# Fitting a helical minibinder to a Cuniculiplasma HxlR-type protein

How do you cover a surface where leucines and aromatic rings lie among charged side chains and backbone polar groups? Burying hydrocarbon is favorable, but polar atoms that lose their water need new partners. Our target, an HTH hxlR-type domain-containing protein from Cuniculiplasma, poses this problem to an 84-residue minibinder.

Target: MHNGETICITKSEEVLKILGKKYTLLIIGILGNNTEMSFNDIKKSVGCPRSNLLSMRLKEMEYTGIIKRKVMNSRPVSVKYSLTSSGNELRENLIPLFKWIEYNCYANL

Starting binder: SVLAEIMSSFPRQYAEALREAVEVAKARARENGESAEEIFFELLAEILTEFFKETLGASEKLAVEVAESLVDWLREYREERRRH

Backbone model:
């Protein structure tokens, strides 16, 4: 057995646990470009059939610092979600990978 | 960042596997009339699962969950670009 290039494994696993939860990556994807979305808009966009599940996911993502929740000064009161700077960094790191796959794999399909 | 380093290593380590997956997807699509793109997505999820297990030390369950989540996002990303 050789050194398996296991660098920062503890931090990597912790990050993977957040990313592996259902809807986390999809929510990150739709909130790009300073997009602010309501709960119902997110639910529709990611196709989540259960409001309780989506609510729990959004709270987890807020607690971990990936998204932020803003209570709008409007009538009736509304709530919007958007990415934090950490969430935007996470998203921006994945876009080049998707572009690489598009140009190097899909172009040959 | 740690995520950037993780994701940048995937293409370097799996470029040959990814190229082979493209050829397999095309061959299977010709044989059975299925979508080469969807076959490729299935193979990609398998390759990502191996990457998370072997390179990052993830459990099988976690590796599968993250790989499928990434493929789900990639499908959405691709649909958005096609509308342009």
């Amino acid at each position: 057995m050789h050194n398996g290039e296991t660098i920062c494994i503890t931090k990597s696993e912790e990050v993977l646990k957040i990313l592996g939860k259902k809807y986390t990556l999809l929510i990150i994807g739709i909130l790009g470009n300073n997009t602010e979305m309501s709960f119902n808009d997110i639910k529709k966009s990611v196709g989540c059939p259960r409001s309780n599940l989506l609510s729990m996911r959004l709270k987890e993502m807020e607690y971990t610092g990936i998204i932020k929740r803003k209570v709008m000064n409007s009538r009736p009161v509304s709530v919007k979600y958007s990415l934090t700077s950490s969430g935007n960094e996470l998203r921006e790191n994945l876009i080049p990978l998707f572009k690489w796959i598009e140009y190097n794999c899909y172009a040959n399909l | 960042s740690v995520l950037a380093e993780i994701m940048s290593s995937f293409p370097r380590q799996y470029a040959e596997a990814l190229r082979e997956a493209v050829e397999v997807a095309k061959a299977r699509a010709r044989e059975n009339g299925e979508s080469a793109e969807e076959i490729f997505f299935e193979l990609l999820a398998e390759i990502l699962t191996e990457f998370f297990k072997e390179t990052l030390g993830a459990s099988e369950k976690l590796a599968v969950e993250v790989a499928e989540s990434l493929v789900d996002w990639l499908r959405e990303y691709r649909e958005e670009r096609r509308r342009h």

None of these binders has been made or assayed; structures and outcomes alike are computed. Every replacement is in the binder, and each mutant is compared with the parent, the best design so far.

## Leu74 to Phe

Does Leu74 to Phe weaken the interaction? No, it is predicted to tighten. From helix 3, leucine meets target Phe98, Ile101 and Tyr106. Phenylalanine keeps these and reaches target Glu102, probably filling this aromatic patch more fully. This mutant becomes the parent.

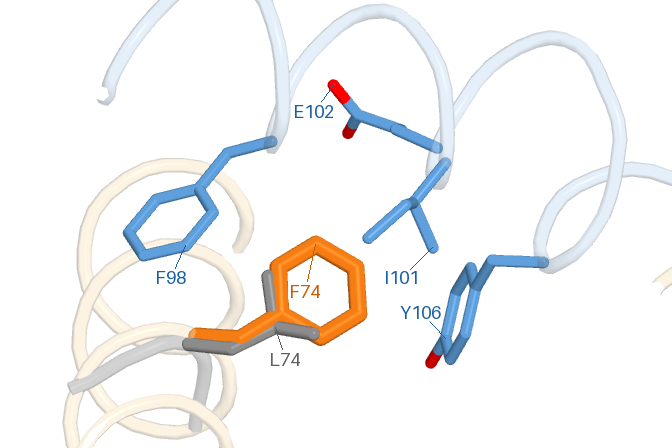
Leu74 to Phe, old side chain gray and new orange, with target Phe98, Ile101, Glu102 and Tyr106 in blue. Each close-up shows one of several predicted models, with close polar atoms joined by dashes; the discussion ignores those that don't recur across predictions.

## Val22 to Ala

Does Val22 to Ala reduce the binder's hold? No, the predicted hold is about the same. Valine, in helix 1, rests against target Cys105, Asn108 and Leu109. Alanine only grazes that patch, so bulk here seems dispensable. The parent stays.

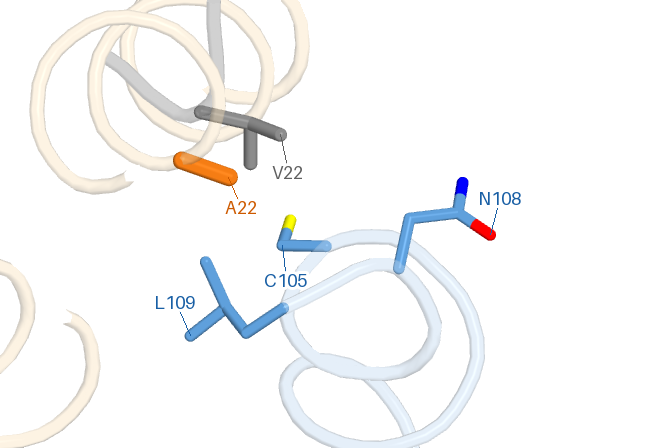
Val22 to Ala, with target Cys105, Asn108 and Leu109.

## Tyr77 to Leu

Would Tyr77 to Leu be worth keeping? Not especially; predicted binding barely changes. Leucine keeps target Phe98 but loses target Ile95, which binder Trp73 picks up, perhaps in compensation. We retain tyrosine.

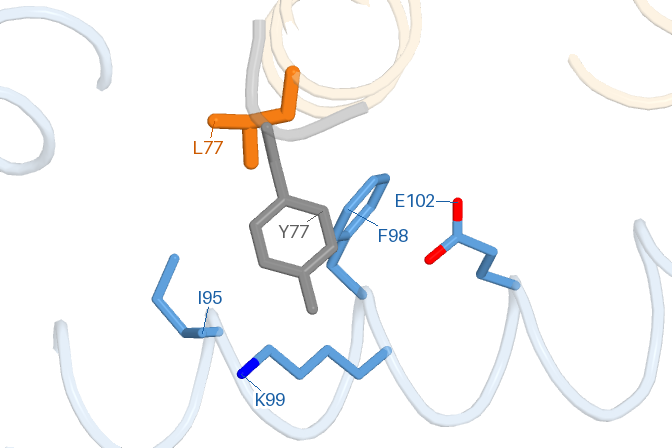
Tyr77 to Leu, with target Ile95, Phe98, Lys99 and Glu102.

## Pro11 to Tyr, Ala58 to Met, Leu62 to Phe

Do Pro11 to Tyr, Ala58 to Met and Leu62 to Phe weaken the interaction? Yes, the predicted loss is large. In the parent, Pro11 meets target Leu97 and Trp100, loop residue Ala58 skims target Leu16, and Leu62 covers target Leu16 and Lys17. Larger side chains may crowd these sites, but the mutant cannot be placed reliably, so the cause is unknown. We discard it.

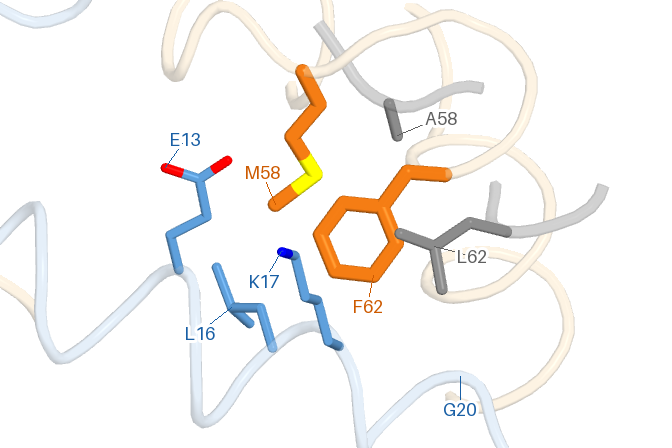
Leu62 to Phe and Ala58 to Met, with target Glu13, Leu16, Lys17 and Gly20.

## Pro11 to Gln

May I ask whether Pro11 to Gln loosens the hold? No, the modelled hold becomes firmer. Glutamine keeps target Trp100 and gives up target Leu97, while binder Leu3 gains target Asn93. Removing proline restores a backbone NH, which may help helix 1 settle. This is our new parent.

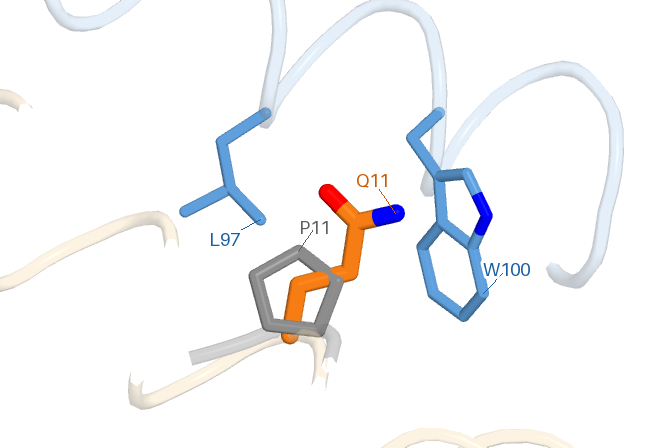
Pro11 to Gln, with target Leu97 and Trp100.

## Leu44 to Ile

Is Leu44 to Ile worth adopting? Not especially; computed binding hardly moves. Either isomer only brushes target Ile101 from helix 2, so branching probably matters little. Leucine stays.

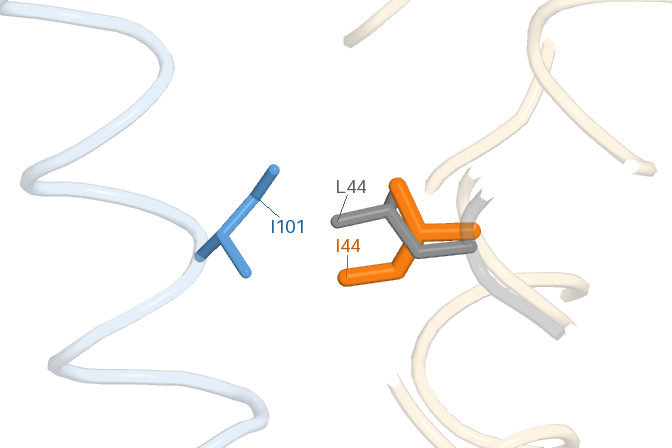
Leu44 to Ile, with target Ile101.

## Gln11 to Ala, Asp72 to Lys, Phe74 to Trp

Do Gln11 to Ala, Asp72 to Lys and Phe74 to Trp weaken the interaction? Yes, it is predicted to be far weaker. Ala11 loses target Trp100, and Lys72 gives up a faint contact with target Leu26. Trp74 hydrogen-bonds to target Glu102 but trades target Ile101 and Tyr106 for Ile95 and Lys99. The indole may be too large for the old site, though its effect is not isolated. The parent stands.

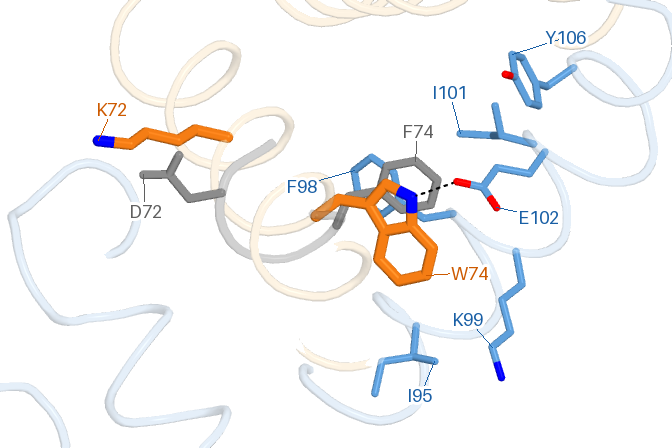
Phe74 to Trp and Asp72 to Lys, with target Ile95, Phe98, Lys99, Ile101, Glu102 and Tyr106.

## Leu56 to Tyr, Phe74 to Val, Glu80 to Arg

Do Leu56 to Tyr, Phe74 to Val and Glu80 to Arg reduce the hold? Yes, the predicted hold falls sharply. Tyr56 leaves target Ile7 and Leu16 for Ser12, and Arg80 leaves target Asn33. Val74 keeps target Phe98 but loses Ile101 and Tyr106. Lost hydrophobic burial is a plausible shared cause. We keep none of them.

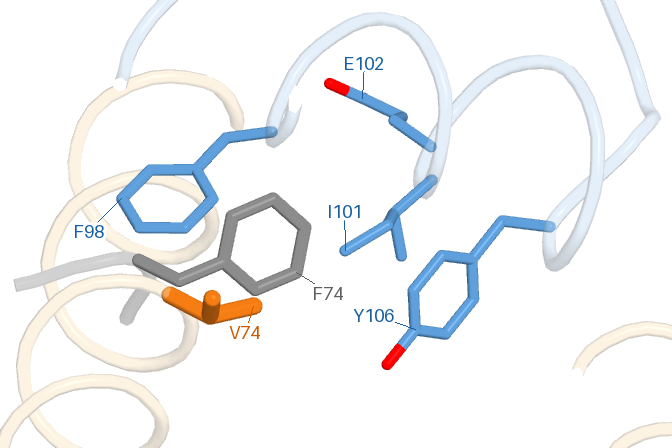
Phe74 to Val, with target Phe98, Ile101, Glu102 and Tyr106.

## Val2 to Ser, Met7 to Tyr, Glu80 to Met

Would Val2 to Ser, Met7 to Tyr and Glu80 to Met be worth keeping? No, predicted binding declines steeply. Ser2 lets go of target Lys11 and Val15, while Tyr7 keeps target Leu97 but exchanges Leu94 for Pro96. Met80 still meets target Asn33, so suspicion falls, without proof, on poorer nonpolar packing along helix 1. The parent is unchanged.

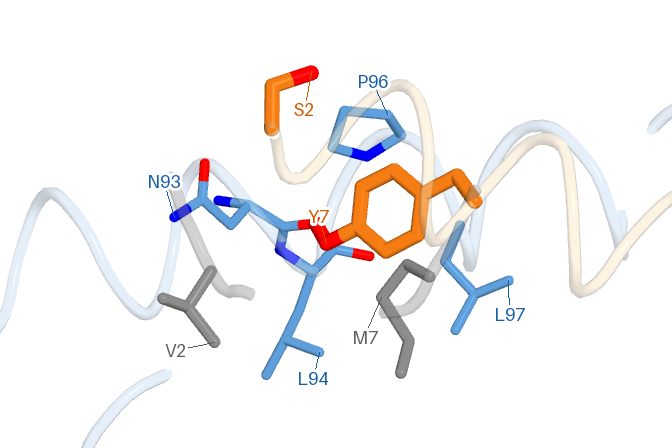
Met7 to Tyr and Val2 to Ser, the old binder overlaid on the new pose, with target Asn93, Leu94, Pro96 and Leu97.

## Glu5 to Ala

Does Glu5 to Ala weaken the interaction? No, the modelled interaction is essentially unaffected. Both side chains merely skim target Ile7, suggesting that this helix 1 charge contributes little. Glutamate stays.

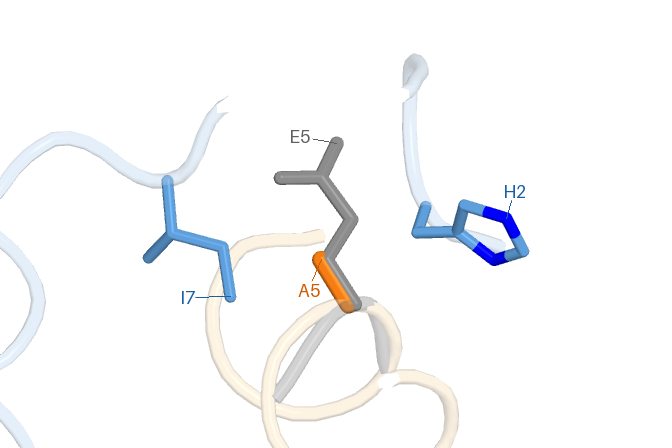
Glu5 to Ala, with target His2 and Ile7.

## Glu37 to Lys, Ser69 to Asn, Glu76 to Leu

Do Glu37 to Lys, Ser69 to Asn and Glu76 to Leu loosen the hold? No, it is predicted to grow firmer. Lys37, in helix 2, still lies against target Tyr106, loses the hydrogen bond to it, and adds target Leu109. Leu76, like the glutamate, meets target Leu26 and Ile30, nonpolar neighbors that should suit it better.

Where Ser69 rests on target Leu25, Asn69 hydrogen-bonds to the backbone of target Leu19, Gly20 and Lys21. An amide reaches farther and can both donate and accept, but we cannot divide the credit. All three enter the parent.

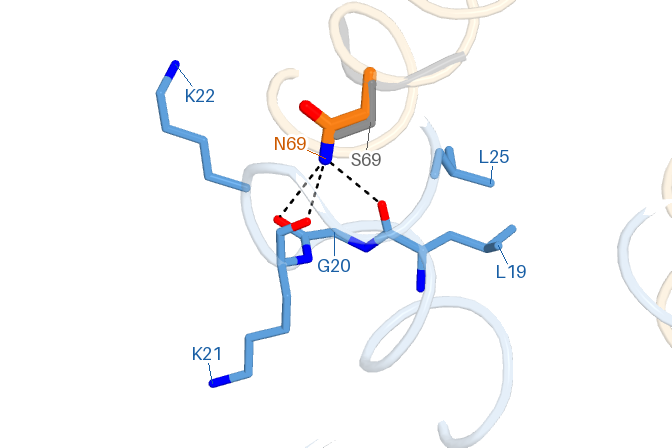
Ser69 to Asn, with target Leu19, Gly20, Lys21, Lys22 and Leu25.

## Arg78 to Thr

Is Arg78 to Thr worth adopting? Yes, predicted binding improves. Threonine keeps target Tyr106 but gives up a salt bridge to target Glu102, against which binder Tyr77 now settles. Perhaps that bridge scarcely repays the cost of desolvating and immobilizing arginine. We carry threonine forward.

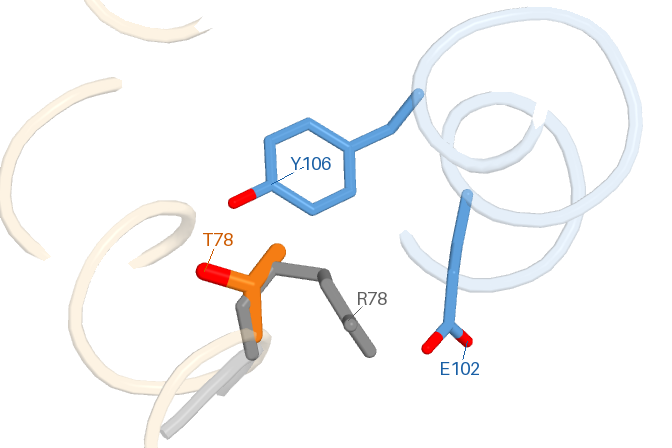
Arg78 to Thr, with target Glu102 and Tyr106.

## Val22 to Ala, Val24 to Glu, Trp73 to Leu

Do Val22 to Ala, Val24 to Glu and Trp73 to Leu weaken the interaction? No, the computed interaction tightens. Ala22 keeps target Cys105 but loses Leu109, and position 24 stays off the interface. Leu73 retains target Leu25 and Phe98 while shedding Ile28, Gly29, Arg91 and Leu94. Smaller side chains may let the helices seat differently, since binder Val2, Gln11 and Ala36 gain contacts, but no single cause is evident. This mutant becomes the parent.

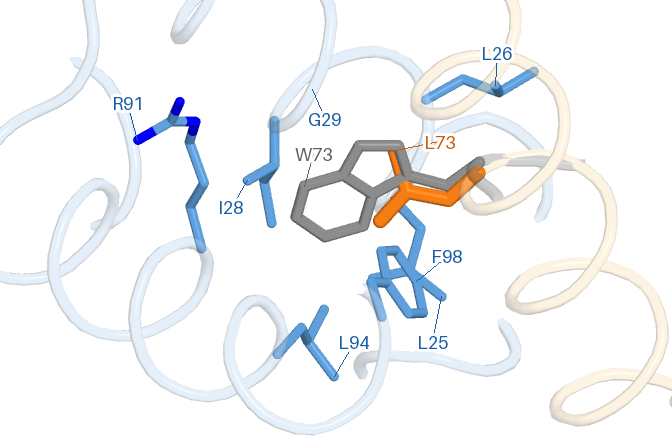
Trp73 to Leu, with target Leu25, Leu26, Ile28, Gly29, Arg91, Leu94 and Phe98.

## Arg81 to Tyr

Does Arg81 to Tyr, do you think, reduce the hold? No, the predicted hold is much the same. Arginine forms a salt bridge with target Glu102, whereas tyrosine finds no lasting partner. That bridge, near the end of helix 3, apparently adds little. We retain arginine.

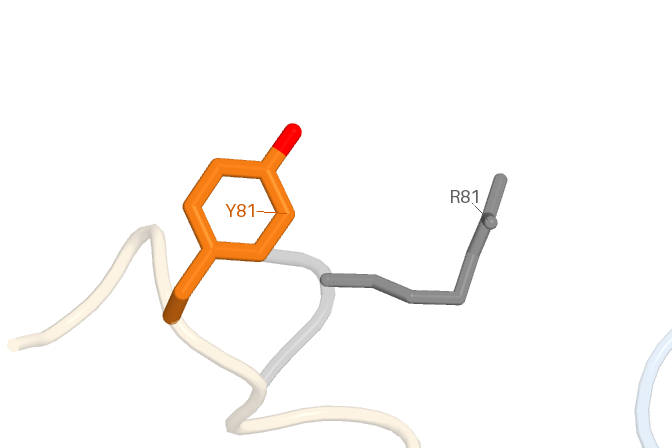
Arg81 to Tyr, the old binder overlaid on the new pose, with no target residue close enough to draw.

## Leu18 to Tyr, Ala36 to Leu, Asp72 to Leu

Would Leu18 to Tyr, Ala36 to Leu and Asp72 to Leu be worth keeping? No, predicted binding is far worse. Tyr18 extends from target Trp100 to Ile101 and Cys105, while Leu36 and Leu72 keep target Leu109 and Leu26, respectively. Binder Arg19 loses its hydrogen bond to target Asn104. Added bulk may displace neighbors, though the contacts hardly explain so large a loss. The parent stays.

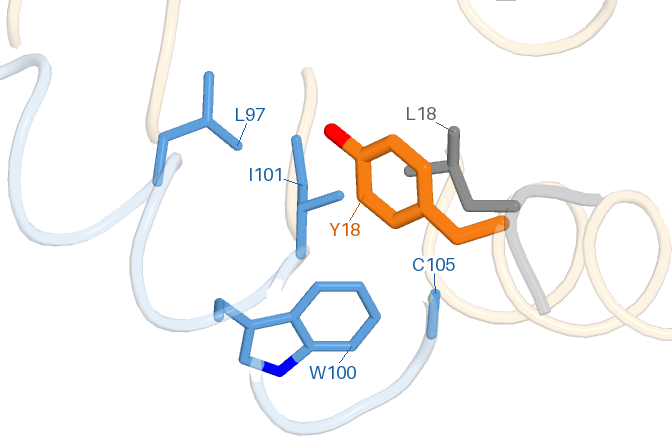
Leu18 to Tyr, with target Leu97, Trp100, Ile101 and Cys105.

## Leu76 to Tyr

Does Leu76 to Tyr weaken the interaction? No, the predicted interaction is essentially unchanged. Leucine now lies against target Gly29; tyrosine adds target Leu26 and Ile30 and a hydrogen bond to Asn33. Desolvating its hydroxyl may offset those gains. Leucine stays.

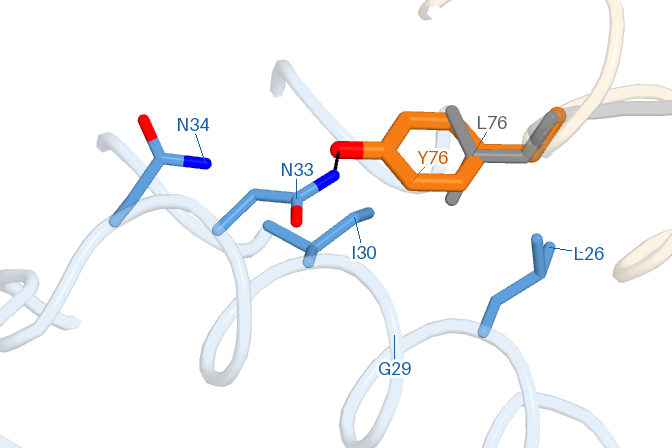
Leu76 to Tyr, with target Leu26, Gly29, Ile30, Asn33 and Asn34.

## What this target asks of a binder

The best design carries Pro11 to Gln, Val22 to Ala, Val24 to Glu, Glu37 to Lys, Ser69 to Asn, Trp73 to Leu, Leu74 to Phe, Glu76 to Leu and Arg78 to Thr. It is predicted to bind far better than the start, through a confidently modelled interface.

Final binder: SVLAEIMSSFQRQYAEALREAAEEAKARARENGESAKEIFFELLAEILTEFFKETLGASEKLAVEVAENLVDLFRLYTEERRRH

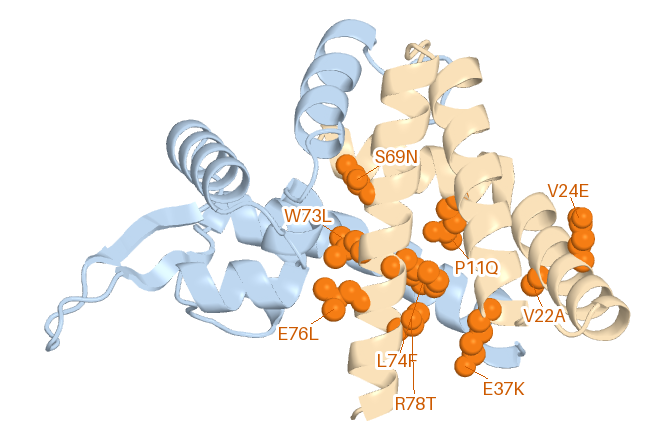
The final complex, target pale blue and binder pale orange, with side chains that differ from the start as orange spheres.

The predictions favor a nonpolar core, with binder Phe74 against target Phe98, Ile101 and Tyr106. Around it, binder Leu3, Met7 and Leu70 cover target Leu94, binder Phe40 spans target Ile101 to Leu109, and binder Phe52, Leu56, Leu62 and Val66 surround target Leu16.

They also favor glutamine at binder position 11 and threonine at 78. Asparagine at 69, bonded to the target backbone, and leucine at 73 have support only in combination with other replacements. Salt bridges to target Glu102 appear dispensable.

The predictions discourage combinations that put tryptophan or valine at binder position 74, disturb Val2 and Met7, or enlarge several interface side chains at once. On this surface, they seem to reward fit more than bulk.